Biochemist: The binder covers a largely helical surface, with its adjoining loops, on a protein from Oleiphilus messinensis annotated as a twin-arginine translocation pathway signal.

The target sequence, possibly a single domain, is: MYGTIEINTQDNQSIMKRRQFLLYSAAGIASLGAGGGIWLSHSNGQPLTIESALGKLAALQGRVVISTGEWSAFQVFRHLAQSIQYSMDGFPEHKPEWFQNSVGQWAFSAFAMKGAMHHDLSEPIPGEPRWEVEGDVQSALLHLDSTLRKFAAYEGPLQPHFAYGVLAKQDYIAAHVMHLNNHLSQIRV

The starting 67-residue minibinder is: MKEEQEIILAKLKAVVEAALKKNPNIDKEEFVKDVLKVWDSLHPDPKENEKVRKELEEYIKKKLKER

A model of the two together, with the target as the first chain:
Amino acid sequence: MYGTIEINTQDNQSIMKRRQFLLYSAAGIASLGAGGGIWLSHSNGQPLTIESALGKLAALQGRVVISTGEWSAFQVFRHLAQSIQYSMDGFPEHKPEWFQNSVGQWAFSAFAMKGAMHHDLSEPIPGEPRWEVEGDVQSALLHLDSTLRKFAAYEGPLQPHFAYGVLAKQDYIAAHVMHLNNHLSQIRV
Amino acid sequence: MKEEQEIILAKLKAVVEAALKKNPNIDKEEFVKDVLKVWDSLHPDPKENEKVRKELEEYIKKKLKER
Repeated sequence: MYGTIEINTQDNQSIMKRRQFLLYSAAGIASLGAGGGIWLSHSNGQPLTIESALGKLAALQGRVVISTGEWSAFQVFRHLAQSIQYSMDGFPEHKPEWFQNSVGQWAFSAFAMKGAMHHDLSEPIPGEPRWEVEGDVQSALLHLDSTLRKFAAYEGPLQPHFAYGVLAKQDYIAAHVMHLNNHLSQIRV
Repeated sequence: MKEEQEIILAKLKAVVEAALKKNPNIDKEEFVKDVLKVWDSLHPDPKENEKVRKELEEYIKKKLKER
């Protein structure tokens, strides 16, 4: 199954958050506006930016890293890197078009508004390789860092997300950072 | 939080109805499972979500039966 979609509760700017969510939802299945996305990303205590994600990865480099979840740190880092790579190369399998064009787009909009997702951290992306439990953790971490930097600099056409469908670059940044933050919640130094 | 949850739920119900209208051959069991999975991903504490989740599940199954 794909990396599941989860959302965490946000800080209390409830009036502003409600207005943005209503506007976002009232247009049917519409993407979060640029201004609204920035505010939602900050309410999670961390901005949803490439710079924030790179900072979290840098804090892990060169250290003994422990996973508290079902996947090893090696598996987590390989999974995250692969997910980012798929946004440039294309996902191997997709949810049905009806899901992507309705429930999936709406789900992403809700996650972006809250600034977080809470998906099953042991569920692979459909068609993703099965990663070995053991491996060079620091090498996988450096590969993830490199892949994220490659994505940040990438100006070619982005491929549809397997669950959310078509995403513009800024929305894809938010999706990748939320995905990374969710998985890193199980990583300790 | 409760008021936000009601708004989120109402919009999801509208999305469900639109999806069912546009896609008459949807796999019913997969549809219920996928929509509930999205709902669960929005709510990190299942205990606080349990009653609303059940209401949502019953709503979806009702709409599927009306086809």

How do they meet?

Structural biologist: The binder's first two helices lie against an aromatic patch that includes target Trp98, Phe99, Trp106 and Phe111, with salt bridges to target Lys95 and Glu123. All structures and binding outcomes here are computational estimates, and none has been measured.

Biochemist: Each design starts from the best so far, the incumbent. What does I8V in the first helix do?

Structural biologist: It brings a large predicted gain and becomes the incumbent. Valine keeps isoleucine's contact with target Trp106 and adds target Gly36 and Trp39. The binder shifts, bringing its Glu4 and Gln5 against target Trp39 and its Ala19 against target Trp98. The shorter side chain may let the helix settle more closely.

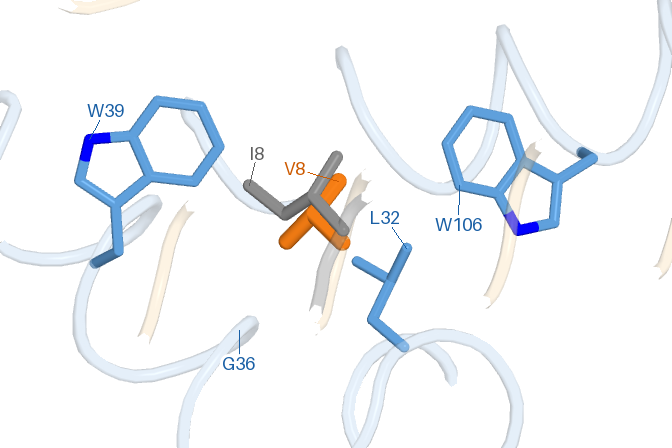
I8V near target Leu32, Gly36, Trp39 and Trp106, with the old side chain gray, the new one orange and target residues blue. Each close-up shows one of several predicted models, with close polar atoms joined by dashes; the description keeps to bonds found in a majority of the models.

Biochemist: And K22I, at the end of that helix?

Structural biologist: The calculation strongly disfavors it. The lysine has no steady partner, whereas isoleucine reaches target Tyr24, and binder Val15 loses target Ser102. An added hydrophobic contact need not improve the whole interface.

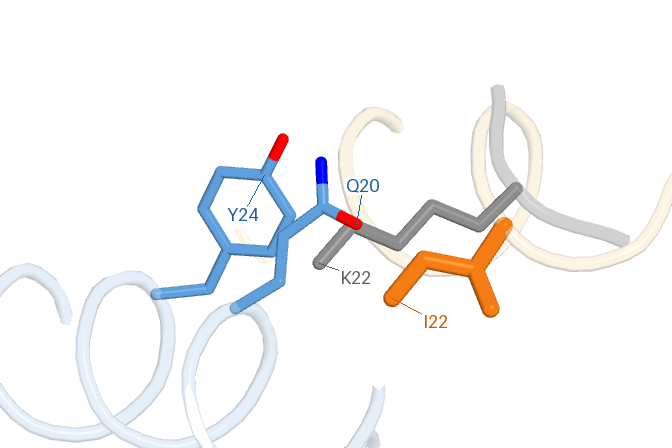
K22I beside target Gln20 and Tyr24.

Biochemist: What about V15P, within the first helix?

Structural biologist: Predicted affinity is much lower. Valine touches target Ser102, Val103 and Trp106; proline loses Val103, and the salt bridge from binder Glu30 to target Lys95 also goes. Proline lacks a backbone amide hydrogen and probably distorts the helix.

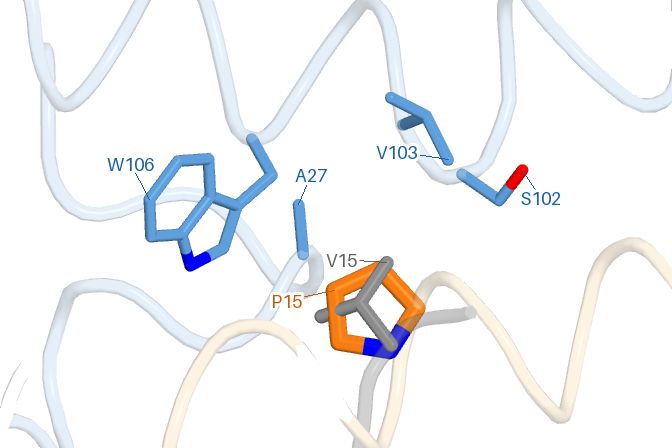
V15P among target Ala27, Ser102, Val103 and Trp106.

Biochemist: Suppose Q5R in the first helix comes with K37Y in the second?

Structural biologist: That is a large predicted loss. Arginine preserves glutamine's contact with target Trp39. Tyrosine rests against target His119 and Glu123 but cannot replace lysine's salt bridge to the latter. The missing charge pair may matter, though neither mutation is isolated.

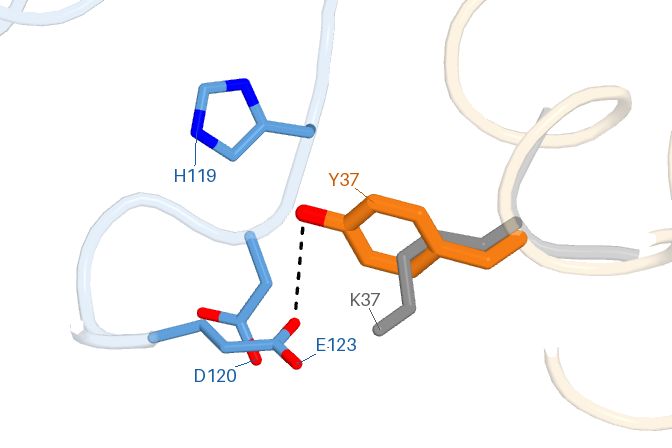
K37Y near target His119, Asp120 and Glu123.

Biochemist: How does V15P fare alongside N23D, in the following loop?

Structural biologist: The pair is computed to be unfavorable. Proline retains valine's partners here, and aspartate stays on target Trp98 as asparagine does, but binder Glu30 again loses its salt bridge. The contacts do not clearly explain why the loss is milder than with proline alone.

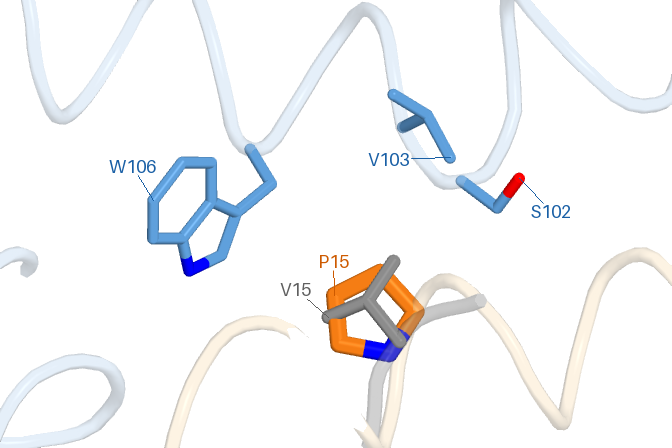
V15P against target Ser102, Val103 and Trp106.

Biochemist: What of the loop mutations N23L and H43L?

Structural biologist: Together they are predicted to be very damaging. In the incumbent, binder Asn23 meets target Trp98 and binder His43 meets target His118. With the leucines, the binder cannot be placed reliably, so a need for polar residues in these loops is only a guess.

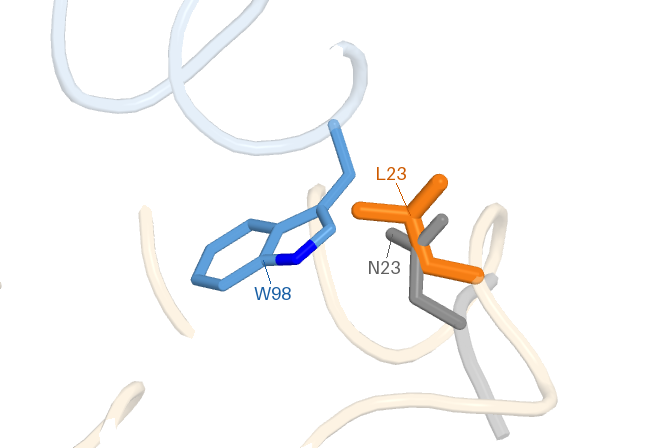
N23L with target Trp98.

Biochemist: And Q5F with L12R, both in the first helix?

Structural biologist: This design is heavily disfavored by the calculation. Phenylalanine gives up glutamine's contact with target Trp39, while arginine takes leucine's place against target Trp106. The binder moves, and its Val8 leaves that tryptophan. A charged side chain may fit the ring less snugly, but either mutation could be responsible.

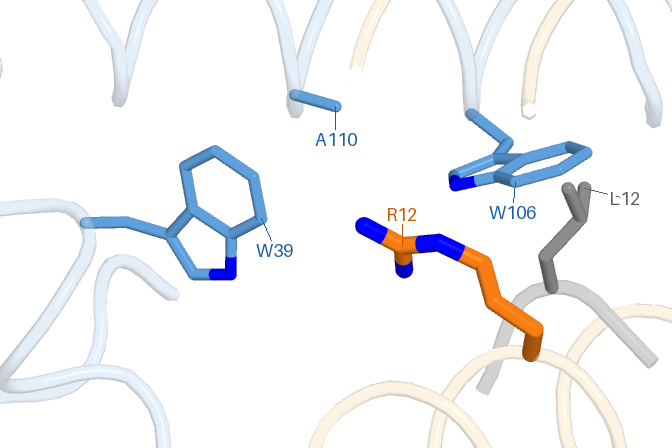
L12R near target Trp39, Trp106 and Ala110.

Biochemist: What happens with I7A in the first helix and V38Y in the second?

Structural biologist: Predicted affinity is higher, and both are carried forward. Binder Ile7 only grazes the target, and alanine has no steady contact. Binder Val38 touches target Trp106 and Ala107, whereas tyrosine spans target Phe99, Ala107, Phe111 and Ala163, plausibly filling an aromatic hollow. In the adjusted pose, target Trp106 gains a backbone hydrogen bond with binder Val8 and a contact with binder Trp39. This design alone cannot apportion the credit.

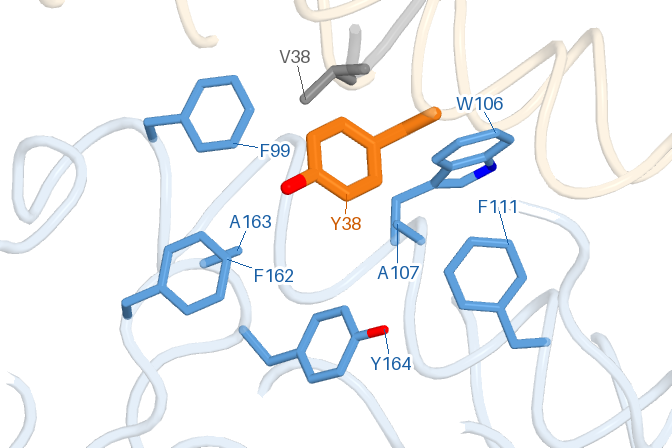
V38Y among target Phe99, Trp106, Ala107, Phe111 and Ala163.

Biochemist: How about D40M and L42R, late in the second helix?

Structural biologist: They give a severe predicted loss, with no dependable pose. Binder Asp40 only brushes target His118, but binder Leu42 nestles against target Trp106, Ala110 and Phe111 and makes a backbone hydrogen bond to target Lys114. Putting a charge in that nonpolar site is the likelier problem.

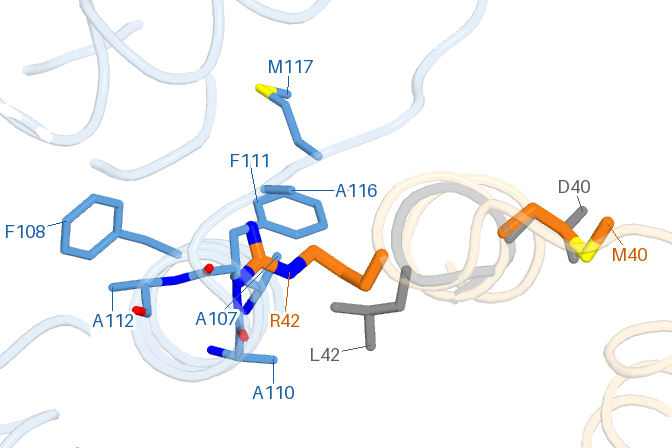
L42R and D40M overlaid on the earlier pose, near target Ala107, Ala110, Phe111 and Met117.

Biochemist: And D34E with S41G, in the same helix?

Structural biologist: The pair is predicted to be advantageous and joins the incumbent. Glutamate keeps aspartate's salt bridge to target Lys95 and contact with target Phe99, and also lies along that lysine, perhaps through its extra length. Glycine sheds serine's contacts with target Phe111 and His119 but retains the hydrogen bond between its backbone and that of target His118. The pose shifts, and binder Tyr38 reaches target Lys95 too. Either mutation could supply the gain.

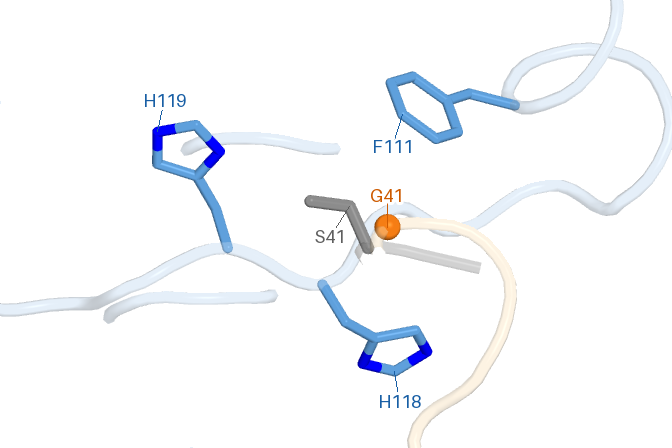
S41G beside target Phe111, His118 and His119.

Biochemist: What do K2L and V15Q do in the first helix?

Structural biologist: They lower predicted affinity. Binder position 2 has no steady contact either way. Glutamine trades valine's contacts with target Ser102 and Val103 for Trp106, and the binder adopts a different pose. A longer, polar side chain may suit this close approach poorly.

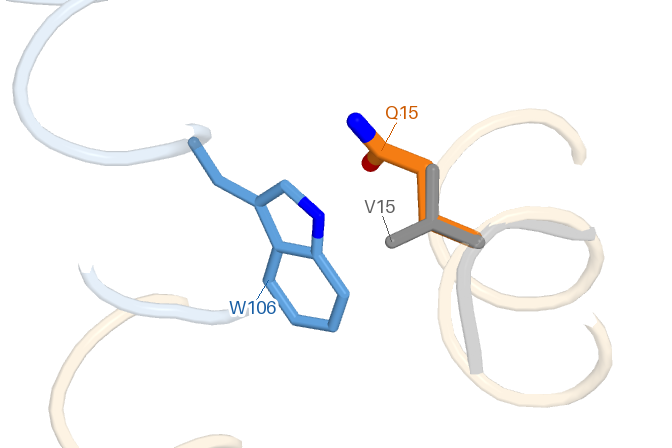
V15Q next to target Trp106.

Biochemist: And E30R, early in the second helix?

Structural biologist: It is predicted to be tolerated, with essentially no change, so the incumbent stays. Glutamate by now only skims target Pro96 and Trp98. Arginine contacts that proline but approaches the positive charge of target Lys95, and the effects may cancel.

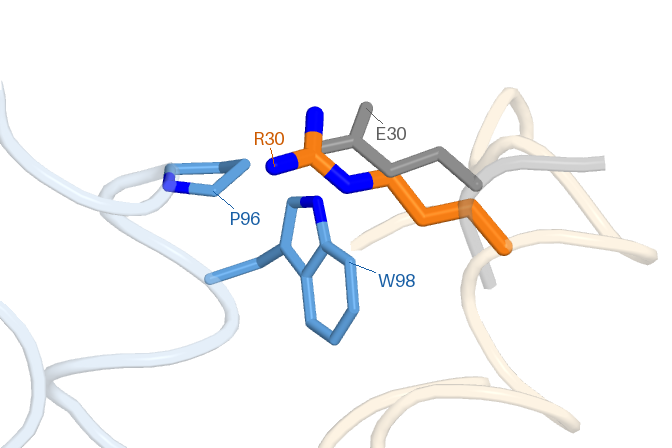
E30R near target Pro96 and Trp98.

Biochemist: What about K11R in the first helix with E34G in the second?

Structural biologist: The calculation disfavors them. Arginine lies against target Trp106 just as lysine does. Glycine forfeits the salt bridge to target Lys95 and hardly reaches target Phe99 and Val103. That loss, along with glycine's weak preference for helices, seems the more probable cause.

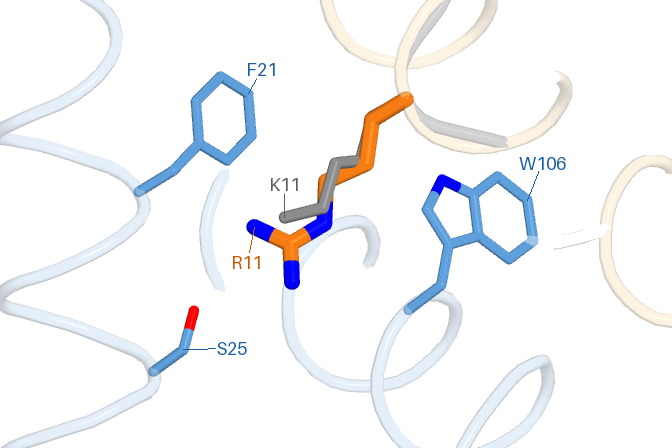
K11R with target Phe21, Ser25 and Trp106.

Biochemist: And L12T with E34Q, again one in each helix?

Structural biologist: Predicted affinity falls sharply. Threonine still touches target Trp106, but the binder shifts and its Val8 and Lys11 lose that residue. Glutamine keeps target Phe99 without the salt bridge to Lys95. Both the smaller, more polar side chain and the lost charge could contribute.

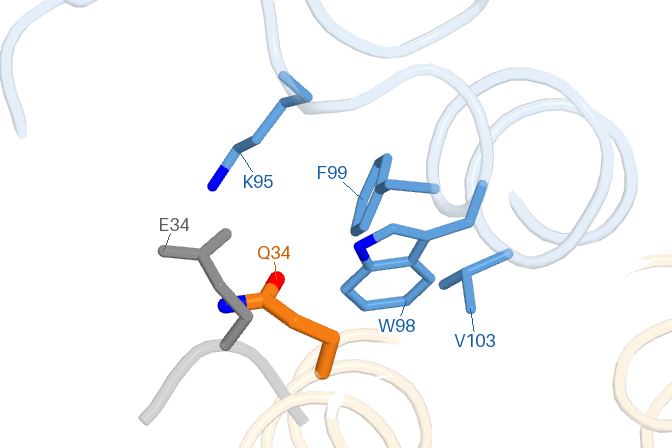
E34Q among target Lys95, Trp98, Phe99 and Val103.

Biochemist: What comes of Y38D and W39F, neighbors in the second helix?

Structural biologist: They are computed to be highly unfavorable. In the incumbent, binder Tyr38 contacts target Lys95, Phe99, Ala107 and Phe111, while binder Trp39 meets target Trp106. The new placement is too uncertain to read, but burying aspartate between phenylalanines would probably be costly.

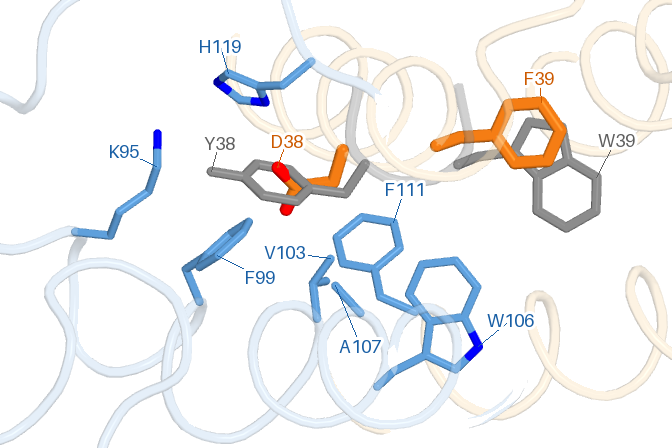
Y38D and W39F overlaid on the earlier pose, near target Lys95, Phe99, Trp106, Ala107 and Phe111.

Biochemist: What if W39F is paired with Y38V?

Structural biologist: The predicted loss is again large. Valine touches target Phe99, Val103, Trp106 and Ala107 but misses Lys95 and Phe111. Phenylalanine finds no steady partner, and in the shifted pose binder Val8 also leaves target Trp106. The smaller side chains seem to underfill the site.

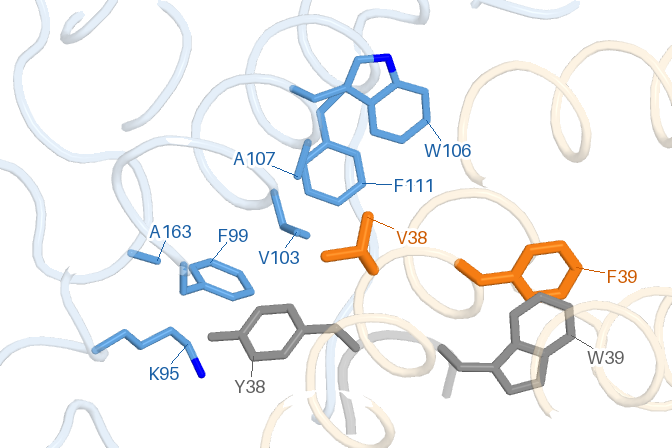
Y38V and W39F with target Lys95, Phe99, Val103, Trp106, Ala107 and Phe111.

Biochemist: How does F31Y, earlier in that helix, compare?

Structural biologist: It is predicted to be strongly damaging. Both rings contact target Trp98, although the pose moves, so the contacts leave this unexplained. Perhaps the added hydroxyl lacks room or a hydrogen-bond partner.

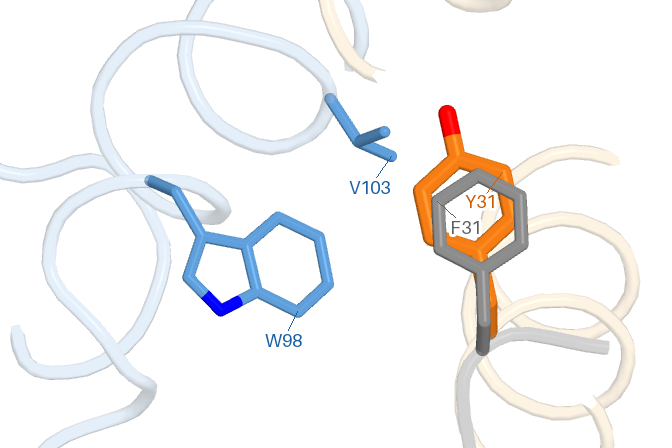
F31Y beside target Trp98 and Val103.

Biochemist: And Y38V by itself?

Structural biologist: That is a predicted loss. Valine again misses target Lys95 and Phe111, and target Trp106 loses its hydrogen bond with binder Val8 and its contact with binder Trp39. This isolates a benefit from the tyrosine. The loss is smaller than with W39F included, suggesting that the binder's tryptophan contributes too.

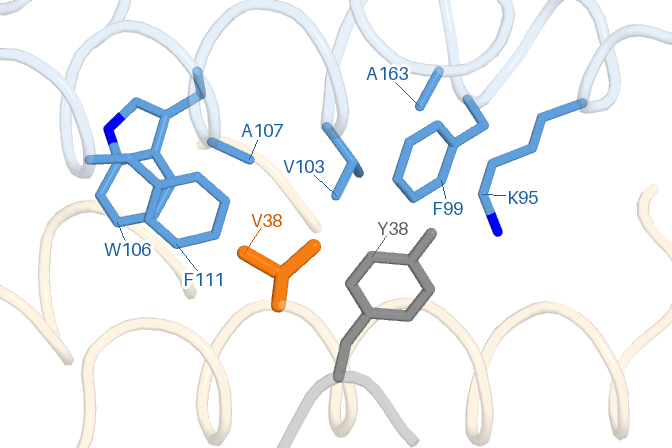
Y38V among target Lys95, Phe99, Val103, Trp106, Ala107 and Phe111.

Biochemist: Which design comes out best overall?

Structural biologist: The one carrying I7A, I8V, D34E, V38Y and S41G. Its predicted affinity is much higher than that of the starting design, and its interface is modelled with confidence.

Its sequence is: MKEEQEAVLAKLKAVVEAALKKNPNIDKEEFVKEVLKYWDGLHPDPKENEKVRKELEEYIKKKLKER

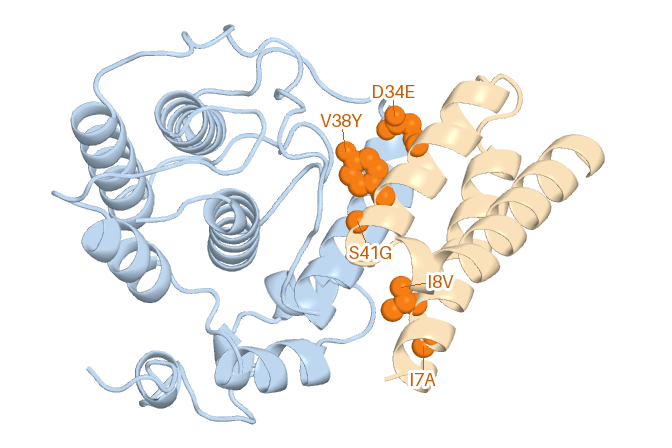
The final complex, with the target pale blue, the binder pale orange and side chains that differ from the start as orange spheres.

Biochemist: So what does this target want from a binder?

Structural biologist: The predictions favor a closely fitted, mostly nonpolar face over the aromatic patch. On the binder's first helix, that means compact Val8, Leu12 and the long side chain of Lys11 around target Trp106, with binder Val15 against target Ser102 and Val103. On the second, they favor Phe31 against target Trp98, Tyr38 spanning target Phe99 and Phe111, and Trp39 and Leu42 against target Trp106. Single mutations support the choices at binder positions 8, 15, 31 and 38; the rest lean on contacts and paired changes.

Around that core, they favor an acid at binder position 34 for target Lys95, a lysine at 37 for target Glu123, and a small residue at 41 whose backbone bonds to target His118. Binder position 30 appears more forgiving. The calculations argue against proline in the first helix, charge at binder positions 12, 38 or 42, a hydroxyl on the ring at 31, and hydrophobic replacements for the polar residues at 22, 23 and 43.